Reshaping a nanobody against IscA

Target sequence: MLDVSQRASQAINTIASAACRSEQGGLRISLTRKPAEGAGFALVVADEPVDGDQVVAGTAGSRVFLDHVAARCLSEQVLDVQGDDRGKFHFAVHRKS

Starting nanobody: QVQLQESGGGLEQPGGSLRLSCATSGVTSSLKIIGWYRQAPGKQRELVATFTSGGRTKYADFVEGRFTISRDNAKNTVYLQMNGLRPEDTAVYYCHALLFNGASWEIEHYWGQGTQVTVSS

In silico complex, binder last:
Amino acid sequence: MLDVSQRASQAINTIASAACRSEQGGLRISLTRKPAEGAGFALVVADEPVDGDQVVAGTAGSRVFLDHVAARCLSEQVLDVQGDDRGKFHFAVHRKS
Amino acid sequence: QVQLQESGGGLEQPGGSLRLSCATSGVTSSLKIIGWYRQAPGKQRELVATFTSGGRTKYADFVEGRFTISRDNAKNTVYLQMNGLRPEDTAVYYCHALLFNGASWEIEHYWGQGTQVTVSS
Repeated sequence: MLDVSQRASQAINTIASAACRSEQGGLRISLTRKPAEGAGFALVVADEPVDGDQVVAGTAGSRVFLDHVAARCLSEQVLDVQGDDRGKFHFAVHRKS
Repeated sequence: QVQLQESGGGLEQPGGSLRLSCATSGVTSSLKIIGWYRQAPGKQRELVATFTSGGRTKYADFVEGRFTISRDNAKNTVYLQMNGLRPEDTAVYYCHALLFNGASWEIEHYWGQGTQVTVSS
């Protein structure tokens, strides 16, 4: 099961609390493709999970929804936030220790 | 290039009113959360109010119905109407934008230079 770091949980809560219509909202991870690149995952703000999603809880009530491909591919990963101190950050995944 | 410019701060008496403005430029169609934070001397910066692209608003508990966030899309400007001002509202008020791109997984934070609000005791 994907782990969600404290930094990622805080970012998700900030984004979801401002963008979602529901207190049950969160960040959805699902398979996507770019025309010139290989397959990847997109992050989308969602008010609720789609039927069949895995629901993962972070800290402070943060929620992540994974489609079945993301749930399998990211099961041994940690969702984190990385970046520089110029105000640019990004979500990232890394292996569990 | 995203730029945020605050105006409308000043000196006011308790119970008075001020309207802060945040002019925004360089913001496109990505998810954006625009709002106001404040920082009093010796304190951490704290959320006051936010306005999403979906039209929702959120306020800190200490606002207690006294402040109202709004926007004028034609002018790309977000406002904070501050009524019932109290000495404890004295702080530098900052406009803040959070931009999130789910395709690139990027989060960007932008801050204005701040505008001083002083409420005399």

The target is IscA, an iron-binding protein of Fe-S cluster assembly, from Lentzea. The nanobody's CDR1 and CDR2 loops meet a target helix around Ile15 to Ala19, while CDR3 lies against strands carrying target Leu43, Phe89 and Phe91. Numbering is sequential along each chain, with no antibody scheme.

All structures and outcomes here are computed, and none has been tested by experiment. Each step mutates the template, the best nanobody so far, and is compared with it.

Ile107 in CDR3 rests on target Phe89 and Phe91 and pairs backbones with Phe89. What does Ile107 to Val do?

Prediction: The variant comes out far ahead and becomes the template. Val107 keeps those contacts and adds target Ile15, while the nanobody's Ser53 gains hydrogen bonds to target Ala19. The loops may have settled more snugly, though the contacts do not show why one carbon matters so much.

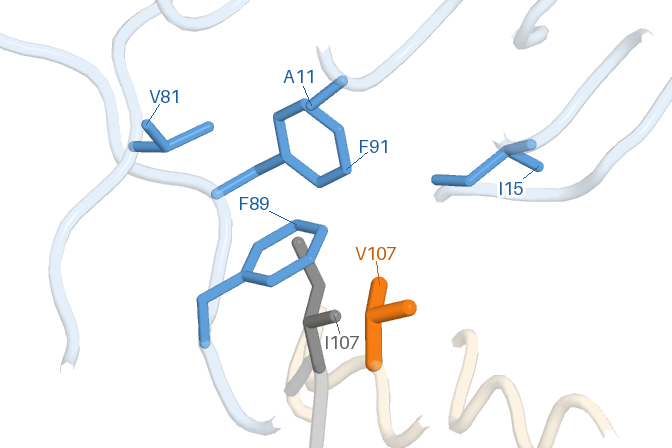
Ile107 to Val near target Ile15, Phe89 and Phe91, with the old side chain gray, the new one orange and target residues blue. The close-ups each come from a single predicted structure, whose polar contacts are dashed; the description keeps to bonds found in a majority of the models.

Thr52 in CDR2 touches target Ala19, Cys20 and Arg21, and His109 in CDR3 pairs backbones with target Gly87. How do Thr52 to Val and His109 to Asp fare?

Prediction: They fall far behind, with no reliable placement on the target. The lost hydroxyl or the added charge could be responsible.

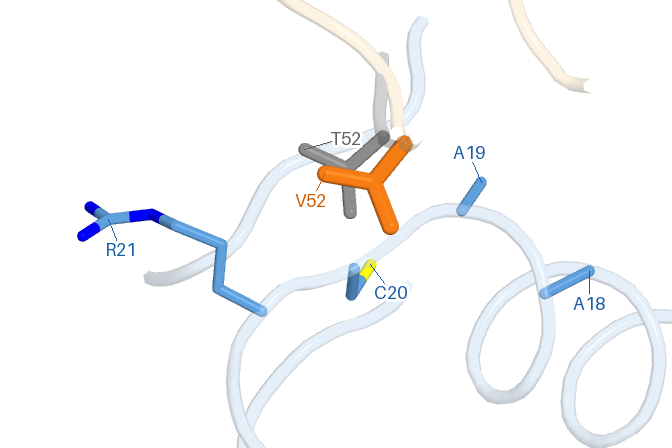
Thr52 to Val beside target Ala19, Cys20 and Arg21.

Ser104 grazes target His90. Trp105 lies among target Ile29, Phe41, Leu43, Leu79, Phe91, Ala92 and Val93, hydrogen bonding to the Phe41 and Phe91 backbones. What follows from Ser104 to Thr with Trp105 to Leu?

Prediction: This pair ends far behind, and the complex is uncertain. Leucine plausibly cannot replace the broad ring and its hydrogen bond donor, but the mutations are not separated.

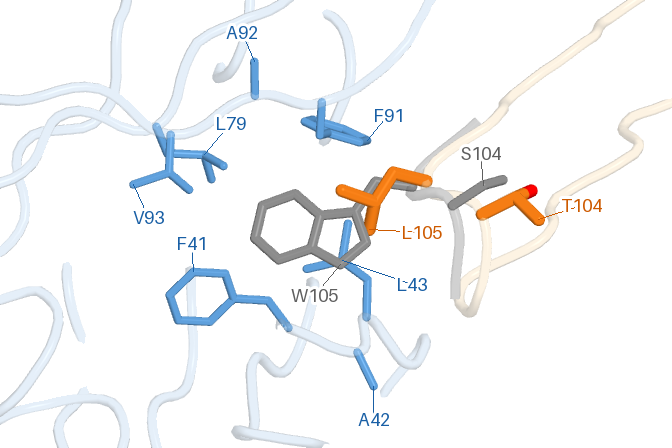
Trp105 to Leu and Ser104 to Thr, with target Phe41, Leu43 and Phe91.

Thr50 only brushes target Ala18, as Ser104 does target His90. What about Thr50 to Arg with Ser104 to Thr?

Prediction: The design lands far behind, without a dependable binding arrangement. Arginine is the more drastic change, though this step alone cannot assign blame.

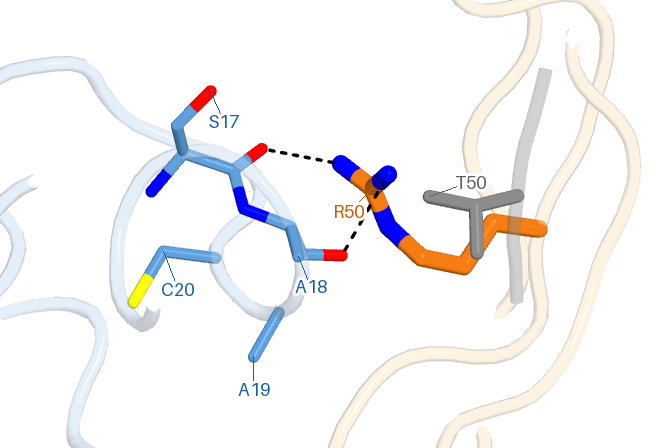
Thr50 to Arg beside target Ser17, Ala18 and Cys20.

Ser53 hydrogen bonds to the backbone of target Ala19 and touches target Val45, while Trp105 occupies its hydrophobic pocket. Where do Ser53 to Ala and Trp105 to Gly leave the design?

Prediction: It comes out behind. Both positions keep their backbone pairing, but Ala53 loses the side-chain hydrogen bond and Gly105 has nothing to pack with. The vacated pocket is the likelier cost.

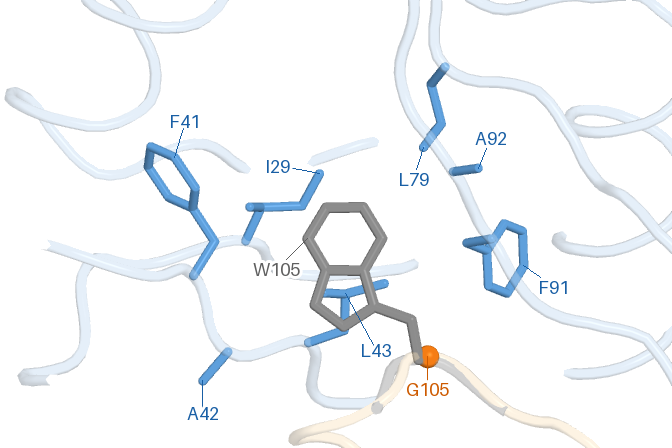
Trp105 to Gly among target Ile29, Phe41, Leu43 and Phe91.

Thr50 still makes only glancing contact with target Ala18. What does Thr50 to Arg do alone?

Prediction: It puts the design far behind. Arg50 hydrogen bonds to the backbone of target Ser17, Ala18 and Cys20, but the nanobody's Lys58 loses its bonds to Ser17 and Cys20. The two positive side chains probably compete for the carbonyls at the helix end.

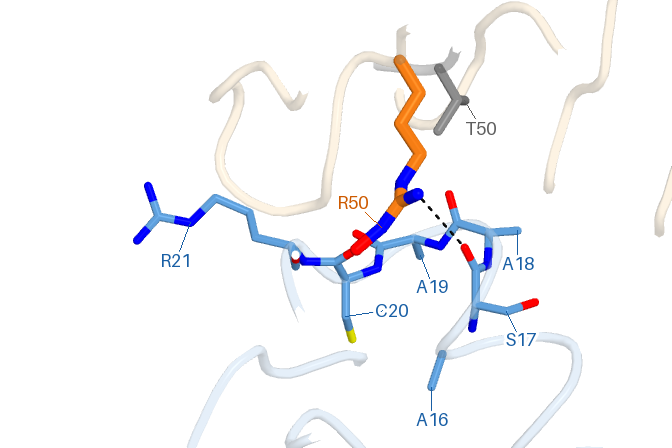
Thr50 to Arg near target Ser17, Ala18 and Cys20.

Phe100 covers target Leu27, Leu43, Val44 and Val45, and Gly102 pairs backbones with Leu43. How do Phe100 to Leu and Gly102 to Leu compare?

Prediction: They come out about level, and the template stays. Leu100 touches only target Ile15, while Leu102 takes over Leu43 and Val44 without the backbone bond. The nanobody's Thr50 gains target Ala18 as Thr52 and Ser53 lose Ala19. Gains and losses seem to cancel.

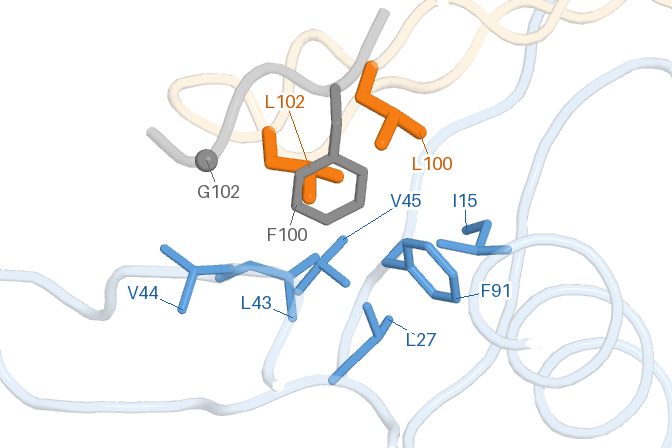
Phe100 to Leu and Gly102 to Leu, with target Ile15, Leu43 and Val44.

Thr52 and Ser53 both hold target Ala19, with Thr52 also reaching target Cys20 and Arg21 and Ser53 reaching target Val45. What comes of Thr52 to Ala with Ser53 to Gly?

Prediction: The result is far behind. Neither new residue keeps a steady contact. Trimming both probably removes packing and leaves CDR2 too flexible to hold the helix end.

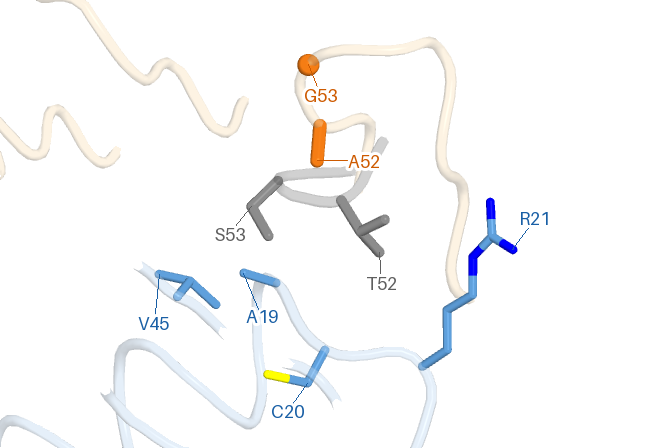
Thr52 to Ala and Ser53 to Gly beside target Ala19, Cys20, Arg21 and Val45.

Ser104 lightly meets target His90, and His109 bonds through its backbone to target Gly87. How does the design respond to Ser104 to Thr and His109 to Ser?

Prediction: It slips behind. Thr104 has no lasting contact, while Ser109 keeps the bond and packs against target Gly87. These small changes do not explain the decline.

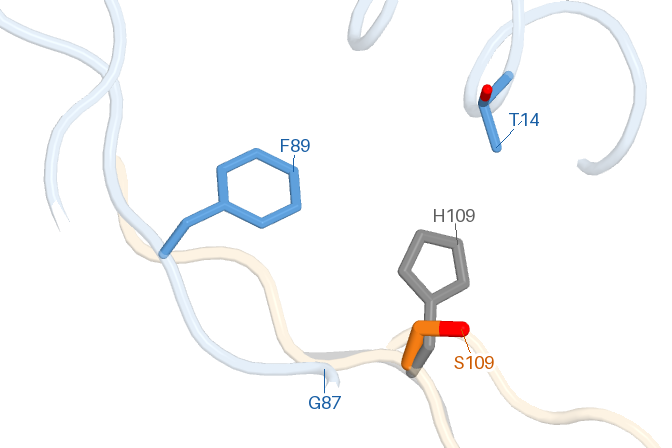
His109 to Ser near target Thr14, Gly87 and Phe89.

Phe51 in CDR2 scarcely reaches target Ala18. What is the effect of Phe51 to Arg?

Prediction: The mutant finishes behind. Arg51 makes no steady contact, and although the nanobody's Thr50 gains target Ala18, Thr52 and Ser53 let go of Ala19. This position usually faces the nanobody's core, so the ring may support the loop from within.

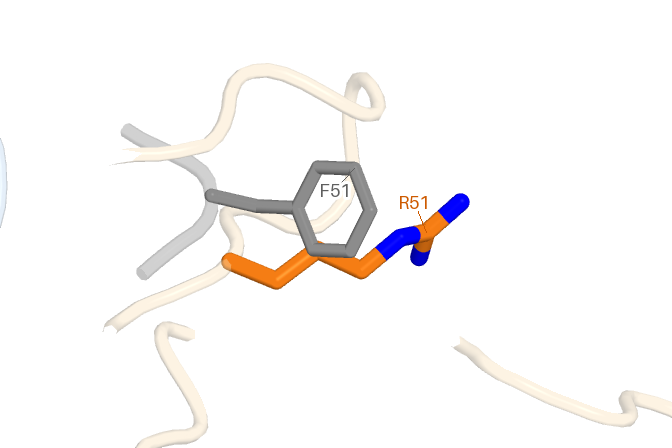
Phe51 to Arg, with no target residue close enough to draw.

Ser53 bonds to target Ala19 and touches target Val45, while Gly54 has no regular partner. What happens with Ser53 to Thr and Gly54 to Arg?

Prediction: The pair comes out ahead and is carried into the template. Thr53 keeps only the backbone pairing, Arg54 just reaches target Glu48, and the nanobody's Thr57 gains a backbone hydrogen bond to target Arg21. A positive charge near target Asp47 and Glu48 may help, though neither mutation is tested alone.

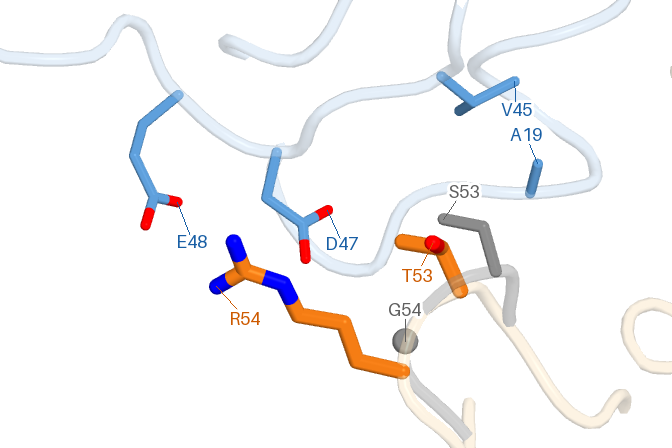
Ser53 to Thr and Gly54 to Arg near target Ala19, Asp47 and Glu48.

Trp105 sits between target Phe41, Leu43 and Phe91, and Glu108 leans on target Lys88. How do Trp105 to Ala and Glu108 to Tyr turn out?

Prediction: Far behind, with no trustworthy complex. Emptying the pocket is a likely cause, and removing a negative charge beside the target's lysine may add to it.

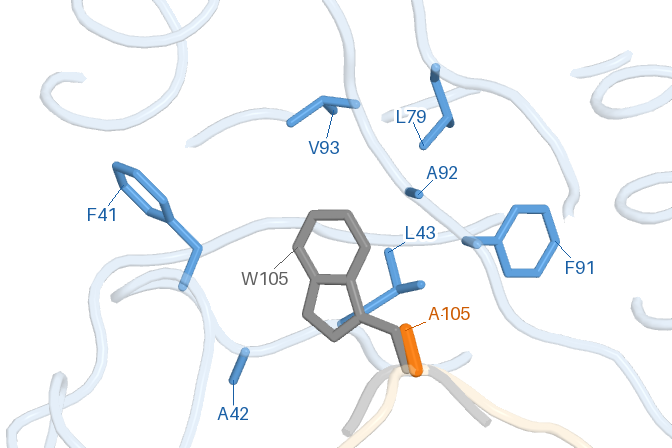
Trp105 to Ala, laid onto the template's pose, with target Phe41, Leu43 and Phe91.

Ile33 in CDR1 touches target Ala19, and Thr53 pairs backbones with the same residue. What do Ile33 to Ala and Thr53 to Ile bring?

Prediction: They move the design far ahead, and both join the template. Ala33 meets target Ala18 and Ala19, and Ile53 keeps the pairing while packing against target Val45, Ala46 and Asp47. The nanobody's Arg54 now forms a salt bridge with target Glu48, and Thr50 bonds to the target's Ala18 backbone. Less bulk at 33 may let the helix approach as isoleucine fills space beside it, but the credit is shared.

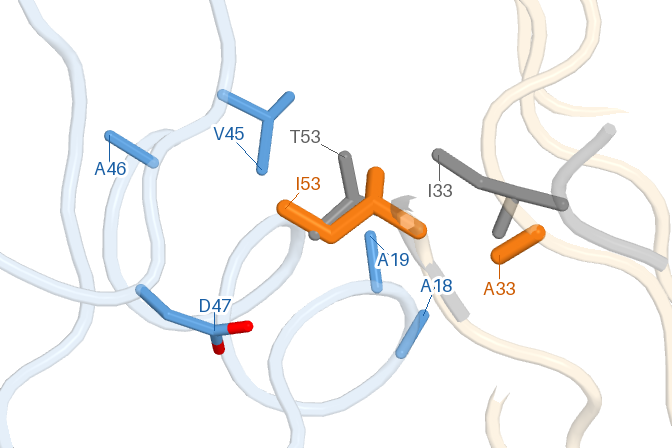
Thr53 to Ile and Ile33 to Ala, with target Ala18, Ala19, Val45 and Asp47.

Ala33 lies against target Ala18 and Ala19, and Val107 against target Ile15, Phe89 and Phe91. Where do Ala33 to Pro and Val107 to Phe place the design?

Prediction: Roughly even with the template, which is kept. Pro33 holds the same contacts and Phe107 extends to target Leu43 and Val45, but the nanobody's Phe100 loses target Ile15. There is evidently room for a ring, which may simply redistribute the packing.

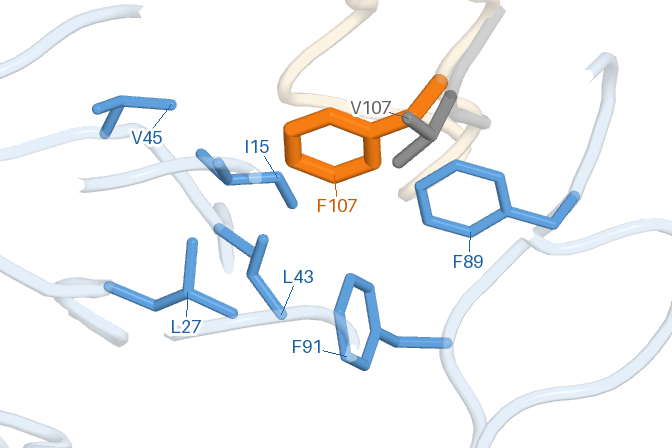
Val107 to Phe among target Ile15, Leu43, Val45, Phe89 and Phe91.

Trp105 contacts target Phe41, Leu43, Phe91, Ala92 and Val93. What does Trp105 to Val do by itself?

Prediction: The design drops far behind. Val105 retains target Leu43 and Phe91 but loses the rest, including the hydrogen bond to Phe41. The nanobody's Gly102 and Arg54 also lose their bonds, although Glu108 gains a salt bridge with target Lys88. This isolated mutation suggests that the pocket needs the large ring.

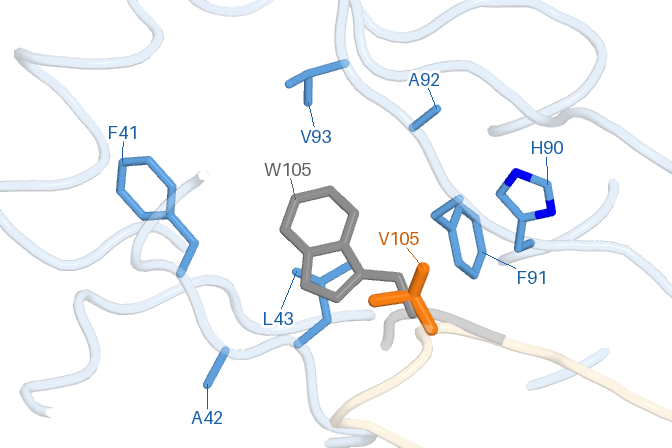
Trp105 to Val beside target Phe41, Leu43, Phe91 and Val93.

Thr52 touches target Ala19 and Cys20, and Lys58 hydrogen bonds to the backbone of target Ser17 and Cys20. What results from Thr52 to Leu with Lys58 to Glu?

Prediction: The variant trails far behind. Leu52 shifts to target Ala18, Glu58 hardly reaches target Ser17, and the nanobody's Arg54 ends up near the like charge of target Arg21. Glutamate cannot donate bonds to carbonyls and leucine may crowd the helix, so either could displace the loop.

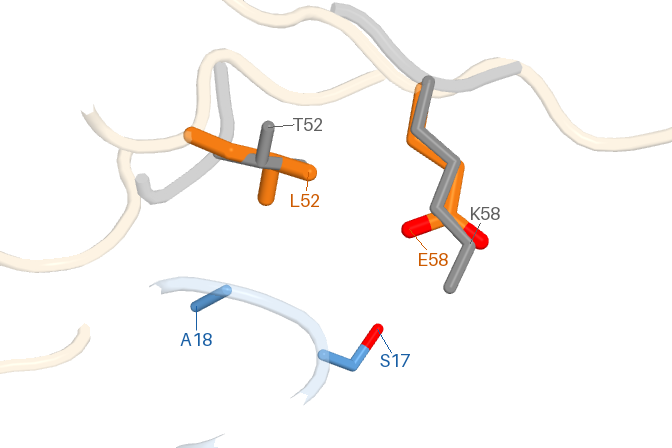
Thr52 to Leu and Lys58 to Glu near target Ser17 and Ala18, with the old binder laid onto the new pose.

Thr57 has a backbone hydrogen bond to target Arg21, and Trp105 fills the pocket by target Phe41 and Phe91. What about Thr57 to Tyr with Trp105 to Val?

Prediction: They come out far behind, with no convincing placement. Valine at 105 is already costly alone, so little can be learned about the tyrosine.

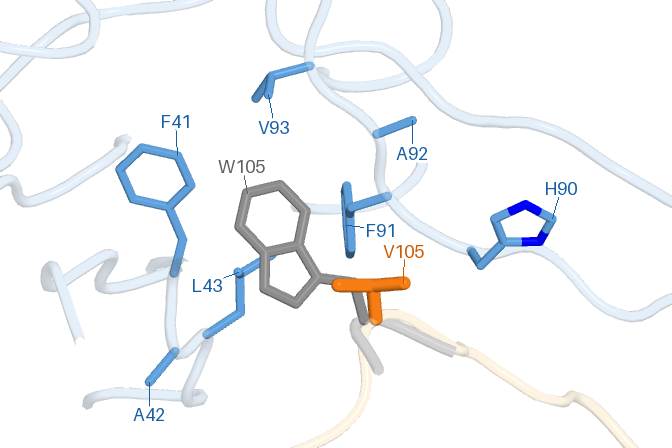
Trp105 to Val with target Phe41, Leu43 and Phe91.

Phe51 remains at the fringe of target Ala18. How does Phe51 to Ile fare?

Prediction: It ends far behind. Ile51 has no stable contact, and the nanobody's Ile53 loses its pairing with target Ala19, though Arg56 gains a salt bridge with target Asp47. As with arginine here, the neighbours lose their grip, suggesting that phenylalanine shapes CDR2 in a way hydrophobicity alone cannot.

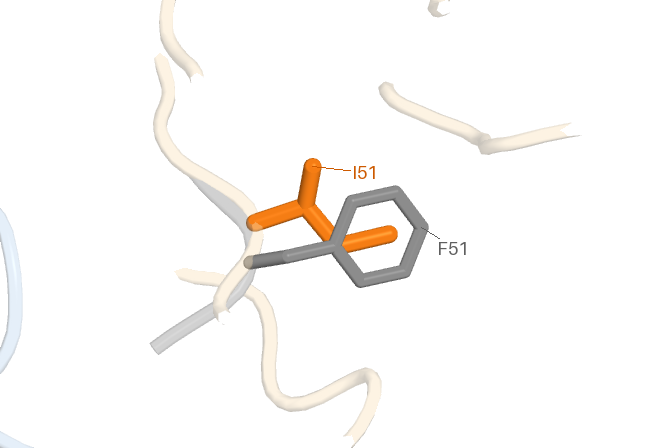
Phe51 to Ile, with no target residue within drawing range.

Lys58 donates hydrogen bonds to the backbone of target Ser17 and Cys20. What does Lys58 to Tyr change?

Prediction: This mutation leaves the design far behind. Tyr58 finds no steady partner, the nanobody's Ala33 and Thr52 lose target Ala19, and Arg54 moves against target Arg21. Lysine's flexible, positive tip probably caps the helix end, which neither tyrosine nor glutamate reproduces.

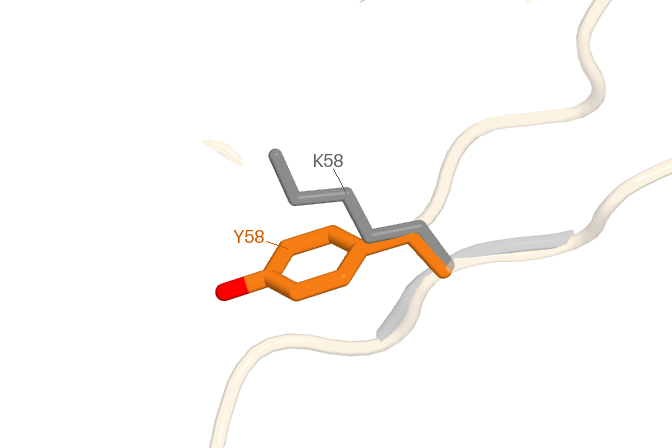
Lys58 to Tyr, with the old binder laid onto the new pose and no target residue close enough to draw.

The best design overall differs from the start by Ile33 to Ala, Ser53 to Ile, Gly54 to Arg and Ile107 to Val. It comes out far ahead of the start in the prediction, with a confidently modelled interface.

Final nanobody: QVQLQESGGGLEQPGGSLRLSCATSGVTSSLKAIGWYRQAPGKQRELVATFTIRGRTKYADFVEGRFTISRDNAKNTVYLQMNGLRPEDTAVYYCHALLFNGASWEVEHYWGQGTQVTVSS

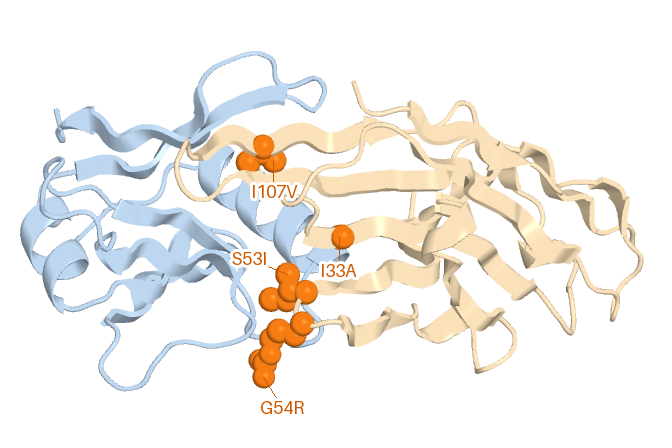
The final complex, with the target pale blue, the nanobody pale orange and side chains that differ from the start as orange spheres.

On the target's strands, the predictions favor a hydrophobic CDR3 that pairs backbones with target Leu43, Gly87, Phe89 and Phe91. The nanobody's Trp105 anchors it in the pocket by target Phe41 and Phe91. Valine is preferred to isoleucine at 107, while phenylalanine at 107 and leucine at 100 are each tolerated alongside another mutation.

At the helix end, they favor Lys58 reaching the target's carbonyls, threonine at 50 and 52, and Phe51 behind the loop. A compact residue at 33 with hydrophobic Ile53 suits the surface by target Ala19 and Val45, and Arg54 complements target Glu48, although these arrive in paired mutations.

The predictions argue against shrinking Trp105, replacing Phe51 or Lys58, trimming 52 and 53 together, or placing arginine at 50, where new hydrogen bonds come at the expense of existing ones.